Student: How can a small protein grip a site that combines an exposed strand edge, greasy side chains and a border of charges? The target is the proteolytic subunit of the bacterial ATP-dependent Clp protease.

Target sequence: MDIYINFNLGVSPESTQAFFKIIQEQLSKGMKKLHLLISSPGGNVDPGIAIYNFLKGLPIEVITHNYGSCDSIAALVFCSGVKRYTVSNSRFLIHGIGLTVQNQRFNETNLREMLDSLKNQRETMSKIIAEECKKKIEDVEQDMLKGIVLSPEDAIKYGLVTEIKDNLIPSGINFINVSL

Starting minibinder: SLSDKQIKALKAYLRRFYGDEFDDDTDGLVDLELWLEGDDVVVEVDGNTQTFTDEQLDAAAAQ

The predicted pose of the binder on its target:
Amino acid sequence: MDIYINFNLGVSPESTQAFFKIIQEQLSKGMKKLHLLISSPGGNVDPGIAIYNFLKGLPIEVITHNYGSCDSIAALVFCSGVKRYTVSNSRFLIHGIGLTVQNQRFNETNLREMLDSLKNQRETMSKIIAEECKKKIEDVEQDMLKGIVLSPEDAIKYGLVTEIKDNLIPSGINFINVSL
Amino acid sequence: SLSDKQIKALKAYLRRFYGDEFDDDTDGLVDLELWLEGDDVVVEVDGNTQTFTDEQLDAAAAQ
Repeated sequence: MDIYINFNLGVSPESTQAFFKIIQEQLSKGMKKLHLLISSPGGNVDPGIAIYNFLKGLPIEVITHNYGSCDSIAALVFCSGVKRYTVSNSRFLIHGIGLTVQNQRFNETNLREMLDSLKNQRETMSKIIAEECKKKIEDVEQDMLKGIVLSPEDAIKYGLVTEIKDNLIPSGINFINVSL
Repeated sequence: SLSDKQIKALKAYLRRFYGDEFDDDTDGLVDLELWLEGDDVVVEVDGNTQTFTDEQLDAAAAQ
């Protein structure tokens, strides 16, 4: 059974939880193939890594389809597709990750934890993108440092996109929207 | 991972922005941006951006 889910949110603990709830429900109804329609500015790194790993660990086929932009960690989520599509008028942004700290406890232990986490997150993201796009990790790390924008054609050359495809959903088929 | 001295040097830099309400044993509330550029640590506080290389952190820790 093919299920179409639209993810048009920032990547956050809340949006991840909402997404996983829908996935669980659809698995119980016999989902075998997920078509993940996605346009997202990215957001939190660890929730995005969790989405990627979760989808890769499920006994289903995942197809991802960018219909707007997949920026930062959203490009990693996009990589969860064994087939990866994008529309003609779209983009991907590959750039470095950062941490915004607001009204948060700060001491030497917290600083060390934050820096170690950031290094691990960058390593994890670059490793996944390199593996999925069949590139050297060092090349992906350099691209993340520079901050590159990929057109649909560039994304094919990068190994990120399988095919440019403007049609999102077959006629007569509905989709489930991830909502907060 | 950064050494204990490097962490203390970076913390000392950040104290410039948080003043007397912040000390070594007190958990101050902070607002900052952190990221990595290669092996360098980049910190942004109050619109000020500072890059810390391993050499710069080692030099600061020696003081």

Tutor: It must replace the water around each with a suitable partner. Here the binder's first strand pairs with the target's strand around Val101, while its helix lies against target Glu108, Leu111 and Arg112. All structures and binding outcomes are computed, not measured, and may be mistaken.

Student: Does combining p.Glu21Asp, p.Gly28Ala and p.Leu32Phe favour binding or disfavour it?

Tutor: The prediction favours it, making this the running best. On the first strand, Phe32 keeps leucine's contacts with target Val101 and also reaches target Phe106, plausibly covering more nonpolar surface. In the preceding loop, Asp21 makes no lasting contact, and Ala28 loses glycine's backbone hydrogen bond to that phenylalanine. Credit cannot be divided among them.

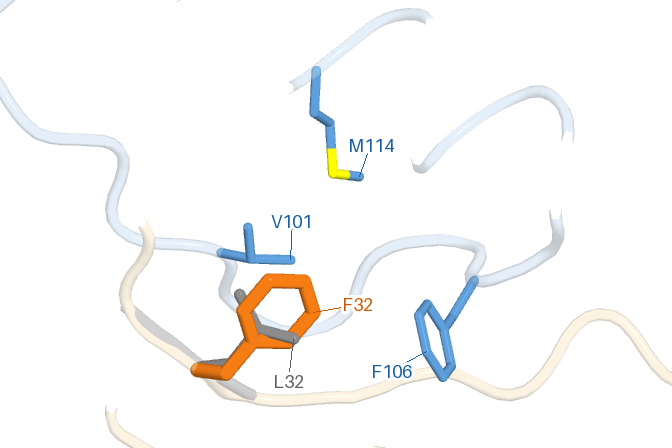
Position 32 with p.Leu32Phe near target Val101, Phe106 and Met114, with the old side chain gray, the new orange and the target's residues blue. These views use one predicted model apiece and draw its polar contacts as dashes; the text counts only contacts that most of the models share.

Student: I'm curious whether p.Ile7Leu with p.Tyr18His leaves the target bound more firmly than the running best does.

Tutor: No, less firmly, as modelled. In the helix, Leu7 retains contact with target Glu108 and Arg112 and adds Leu111, but His18 loses tyrosine's contact with target Phe106. Binder Ser3 also loses a hydrogen bond to target Arg112. Either change could be responsible.

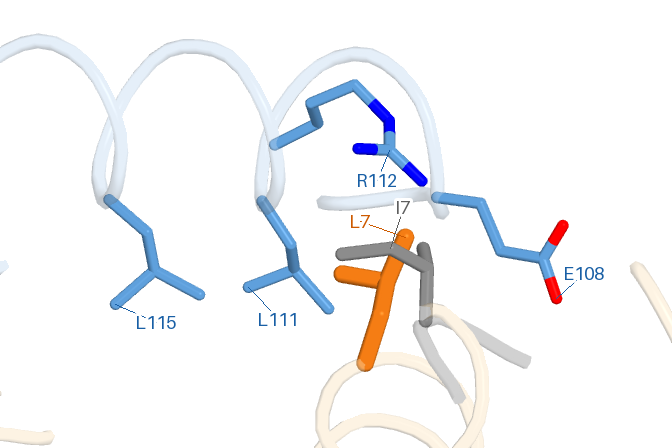
The change p.Ile7Leu beside target Glu108, Leu111, Arg112 and Leu115.

Student: Would the binder bind better or worse after p.Glu33Leu and p.Leu36Arg?

Tutor: Far worse, the prediction says, with no reliable placement on the target. On the first strand, Glu33 lies against target Thr100, and Leu36 against target Leu118, Lys119 and Arg122. Arginine there would bring positive charge beside positive side chains, a likely but unisolated cause.

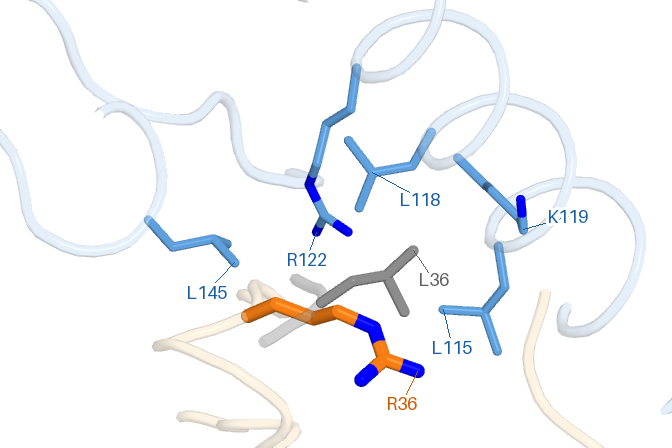
The change p.Leu36Arg near target Leu118, Lys119 and Arg122.

Student: Does p.Val30Phe with p.Phe32Val leave binding unchanged?

Tutor: No, predicted binding goes down. Moving the ring along the strand keeps position 30 against target Phe106 but costs its backbone bond to target Gln104. Val32 keeps its backbone pairing yet loses side-chain contact with target Val101 and Phe106, so the two shapes seem not to be interchangeable.

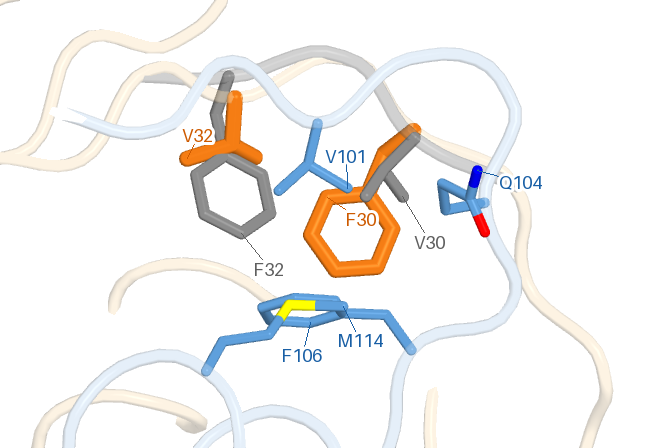
The changes p.Phe32Val and p.Val30Phe near target Val101, Gln104 and Phe106.

Student: What would you expect p.Tyr18Leu and p.Phe32Trp to do to binding strength, if anything?

Tutor: Probably nothing, by the prediction, so the running best stays. Trp32 preserves phenylalanine's contacts with target Val101 and Phe106, suggesting room for a larger ring. Leu18 gives up tyrosine's contact with the latter, which may be dispensable, unless the effects cancel.

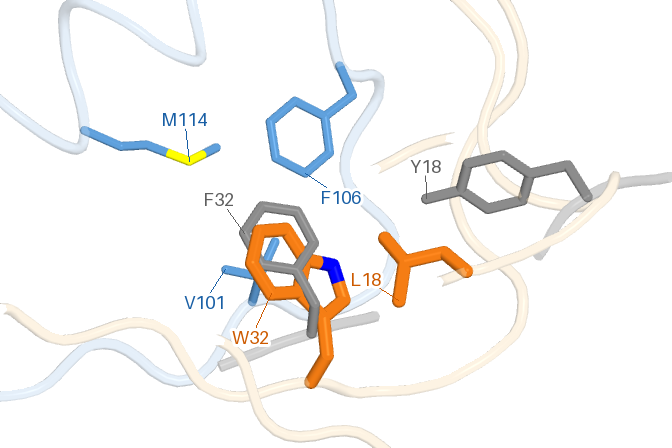
The changes p.Phe32Trp and p.Tyr18Leu, with target Val101, Phe106 and Met114.

Student: Do p.Asp31Met and p.Phe32Leu favour binding or disfavour it?

Tutor: They are predicted to disfavour it. Met31 rests against target Gln102 but cannot replace aspartate's hydrogen bond to the backbone of target Asn103. Leu32 still reaches target Val101 and Phe106, though with less bulk. Both changes may cost something.

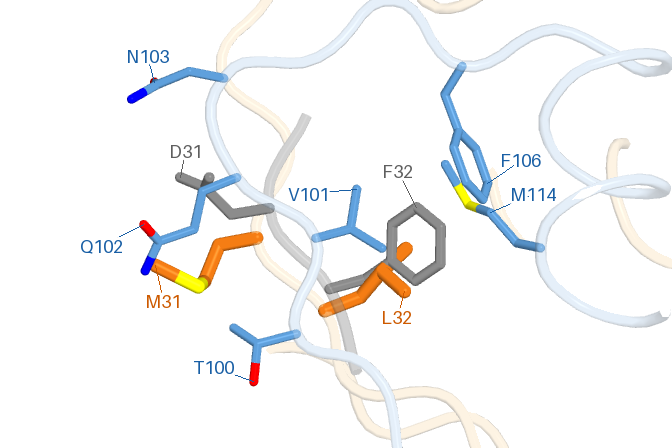
The changes p.Phe32Leu and p.Asp31Met near target Val101, Gln102, Asn103 and Phe106.

Student: Do p.Ser1Val and p.Leu2Met leave the target more firmly bound?

Tutor: No, less firmly in the model. At the binder's amino terminus, Met2 adds contact with target Leu115, but Val1 lacks the hydroxyl of serine, which hydrogen-bonds to target Arg112. Binder Ser3 loses its bond to that arginine too, so this charged rim seems to prefer polar partners.

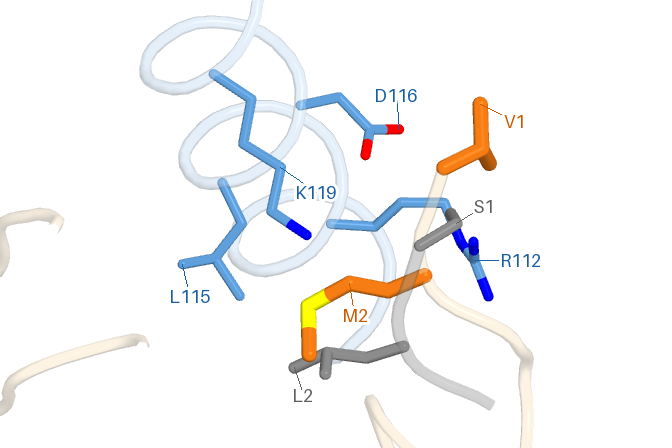
The changes p.Leu2Met and p.Ser1Val near target Arg112, Leu115 and Asp116.

Student: Would binding be better or worse after p.Leu10Phe and p.Phe32Glu?

Tutor: Much worse, computationally, and the pose becomes uncertain. Glu32 would put a charge where the ring meets target Val101 and Phe106, and burying charge is costly. In the helix, Phe10 might also crowd target Leu111, which leucine touches.

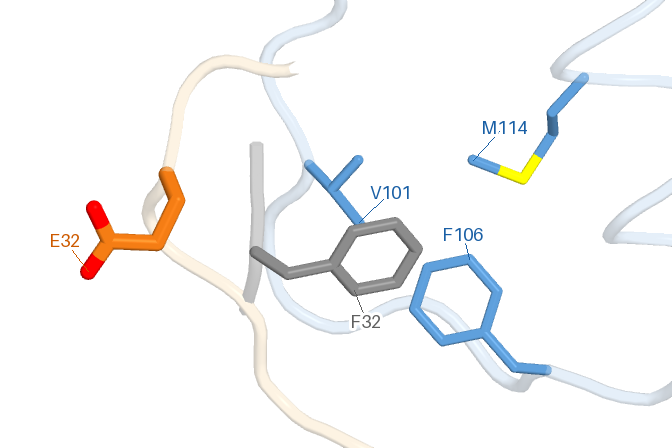
The change p.Phe32Glu beside target Val101, Phe106 and Met114.

Student: Do p.Leu29Tyr and p.Val30Leu leave binding unchanged?

Tutor: No, it is expected to fall, and no dependable pose emerges. Leu29, just before the strand, lies along target Asn103 and Gln104, while Val30 pairs with their backbone and touches target Phe106. Valine suits strands well, and larger side chains may disturb this pairing.

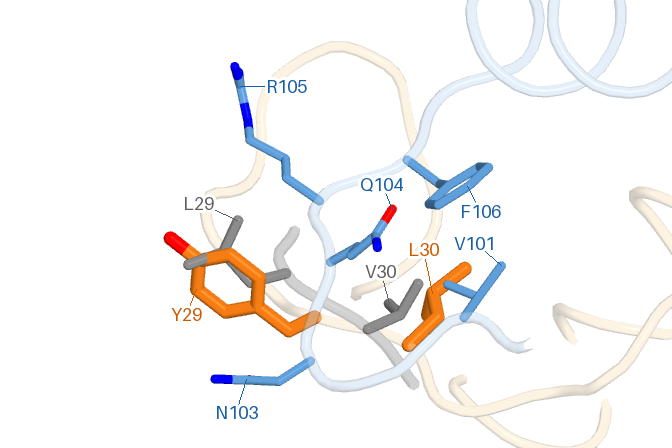
The changes p.Val30Leu and p.Leu29Tyr near target Asn103, Gln104 and Phe106.

Student: What would you expect from p.Asp27Tyr and p.Leu34Tyr?

Tutor: Probably a large weakening, with the predicted placement left in doubt. Tyr27 cannot keep the loop's salt bridge to target Arg105. Strand residue Leu34 pairs with target Leu99 and nestles against Leu115, where a bulky, polar-tipped ring may not fit.

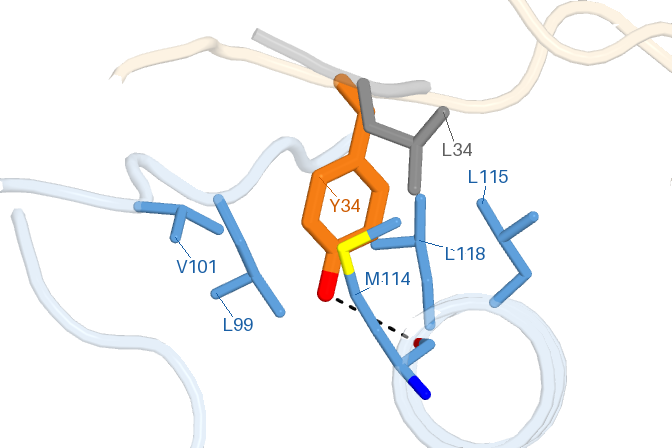
The change p.Leu34Tyr among target Leu99, Met114, Leu115 and Leu118.

Student: Does p.Asp31Ser with p.Phe52Ile favour binding or disfavour it?

Tutor: It favours predicted binding and becomes the running best. Ser31 keeps aspartate's bond to the backbone of target Asn103 and adds a bond to its side chain, perhaps because a hydroxyl can both donate and accept. Position 52, on the third strand, has no lasting target contact before or after, but could contribute through the fold.

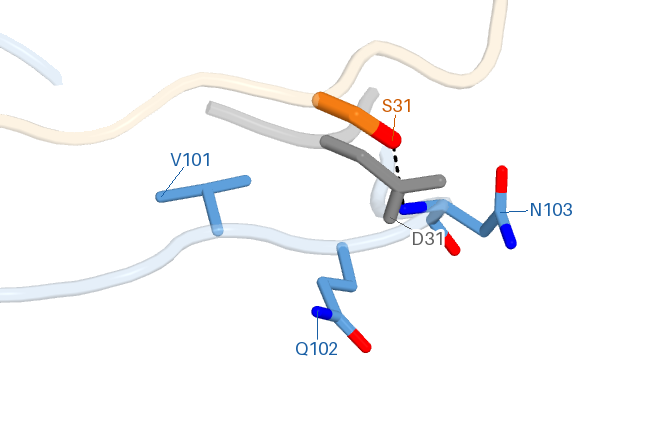
The change p.Asp31Ser beside target Val101, Gln102 and Asn103.

Student: Do p.Asp21Ser, p.Asp23Glu and p.Phe32Leu leave the target more firmly bound than this running best does?

Tutor: No, less firmly, the model suggests. In the loop, position 21 stays clear of the target, and Glu23 only grazes target Asn107 and Glu108, whose charge aspartate sits near. Phe32 reaches target Val101, Phe106, Leu111 and Met114, whereas leucine keeps only Val101. That lost coverage is the likeliest explanation.

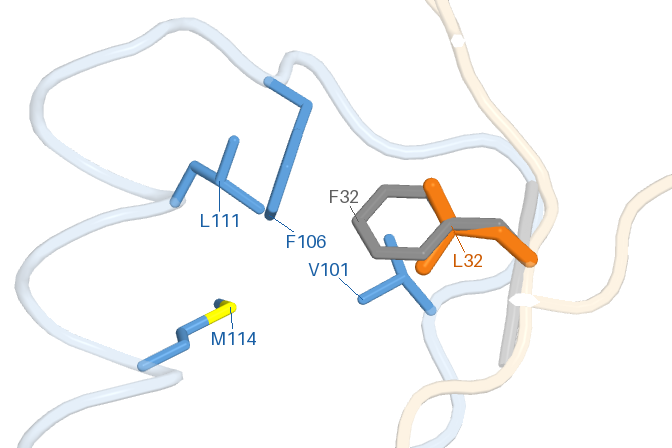
The change p.Phe32Leu with target Val101, Phe106, Leu111 and Met114.

Student: Would it bind better or worse after p.Leu14Ala and p.Leu29Gln?

Tutor: Far worse, apparently, and the computed pose is unreliable. Ala14 shortens a helix side chain that touches target Leu111, while Gln29 makes polar the one lying along target Asn103, Gln104 and Arg105. Both plausibly sacrifice hydrophobic contact.

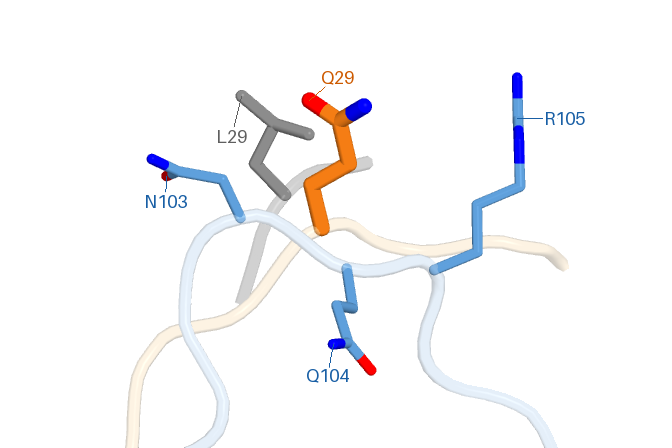
The change p.Leu29Gln near target Asn103, Gln104 and Arg105.

Student: Do p.Asp24Asn and p.Ala28Leu leave binding unchanged?

Tutor: Yes, essentially unchanged in the prediction, and neither is kept. Both sit in the loop. Position 24 has no lasting contact either way, and Leu28, like alanine, only brushes target Gln104 and Arg105, so its extra bulk seems to go unused.

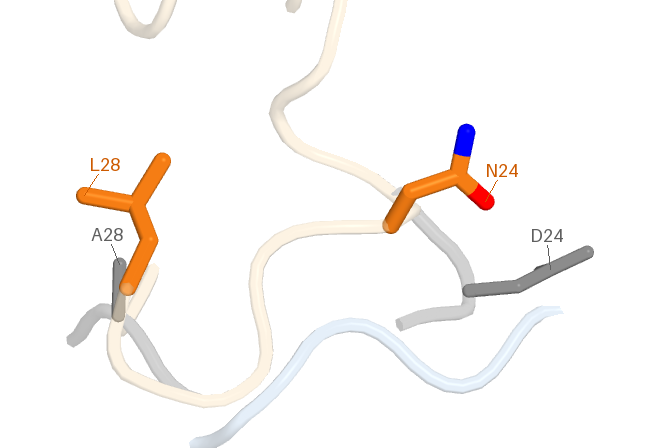
The changes p.Ala28Leu and p.Asp24Asn, with the old binder laid onto the new pose and no target residue near enough to draw.

Student: What would you expect p.Ile7His, p.Ala28Arg and p.Phe32Val to do?

Tutor: Probably weaken binding greatly, as the model finds no trustworthy pose. His7 puts a polar ring where isoleucine meets target Leu111 and Leu115, Arg28 brings like charge near target Arg105, and Val32 removes the ring covering target Phe106 and Met114. Any could contribute.

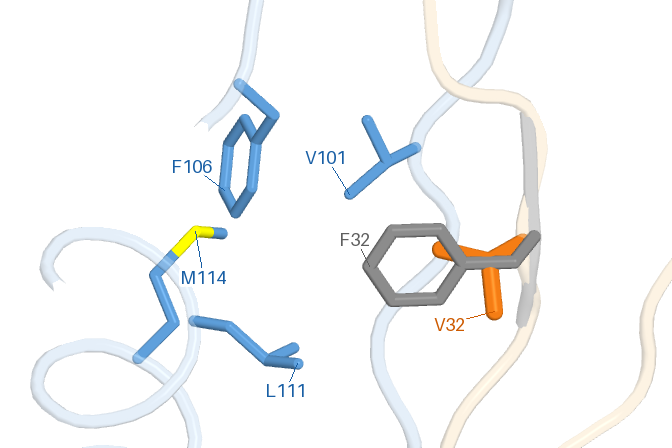
The change p.Phe32Val near target Val101, Phe106, Leu111 and Met114.

Student: Do p.Val45Lys and p.Asn48Asp favour binding or disfavour it?

Tutor: They are predicted to favour it and are carried forward. Neither position, on the second and third strands, has lasting target contact before or after. The binder's amino terminus gains hydrogen bonds to target Arg112 and Asp116, while binder Gln6 and Ile7 lose contacts. These shifts don't clearly explain the gain.

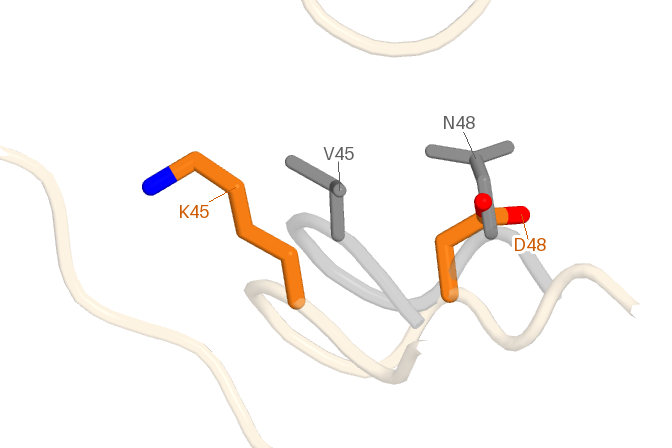
The changes p.Val45Lys and p.Asn48Asp, with no target residue near enough to draw.

Student: Which design is best overall?

Tutor: The one from that step, predicted to bind far better than the start, with a confidently modelled interface. It carries p.Glu21Asp, p.Gly28Ala, p.Asp31Ser, p.Leu32Phe, p.Val45Lys, p.Asn48Asp and p.Phe52Ile.

Final sequence: SLSDKQIKALKAYLRRFYGDDFDDDTDALVSFELWLEGDDVVVEKDGDTQTITDEQLDAAAAQ

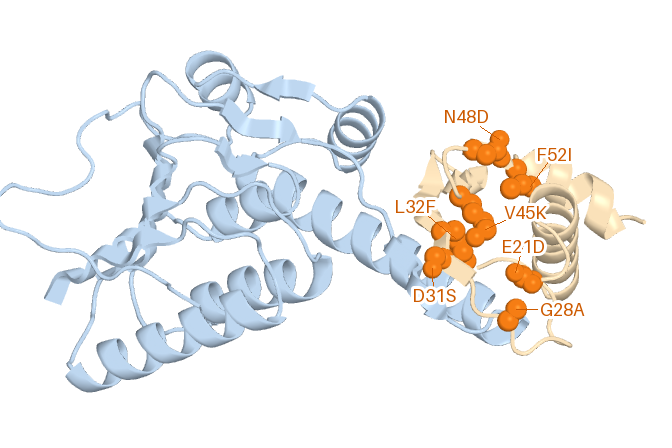
The whole final complex, with the target pale blue, the binder pale orange and side chains that differ from the start as orange spheres.

Student: So what does this target want from a binder?

Tutor: The predictions favour a strand whose positions 30, 32 and 34 pair with the backbone of target Asn103 and Gln104, Val101, and Leu99. They favour compact valine at 30, a small hydrogen-bonding side chain at 31, and an aromatic ring at 32 over target Val101 and Phe106. Aliphatic side chains at binder positions 7, 10, 14, 29, 34 and 36 supply further contact. At the rim, binder Ser1 and Asp4 meet target Asp116 and Arg112, Lys8 and Lys11 meet target Glu108, and Asp27 meets target Arg105.

They disfavour shrinking or charging position 32, enlarging 30 or 34, adding positive charge at 36, and stripping polar partners from the rim. Since the changes come in groups, each single-position preference remains an inference.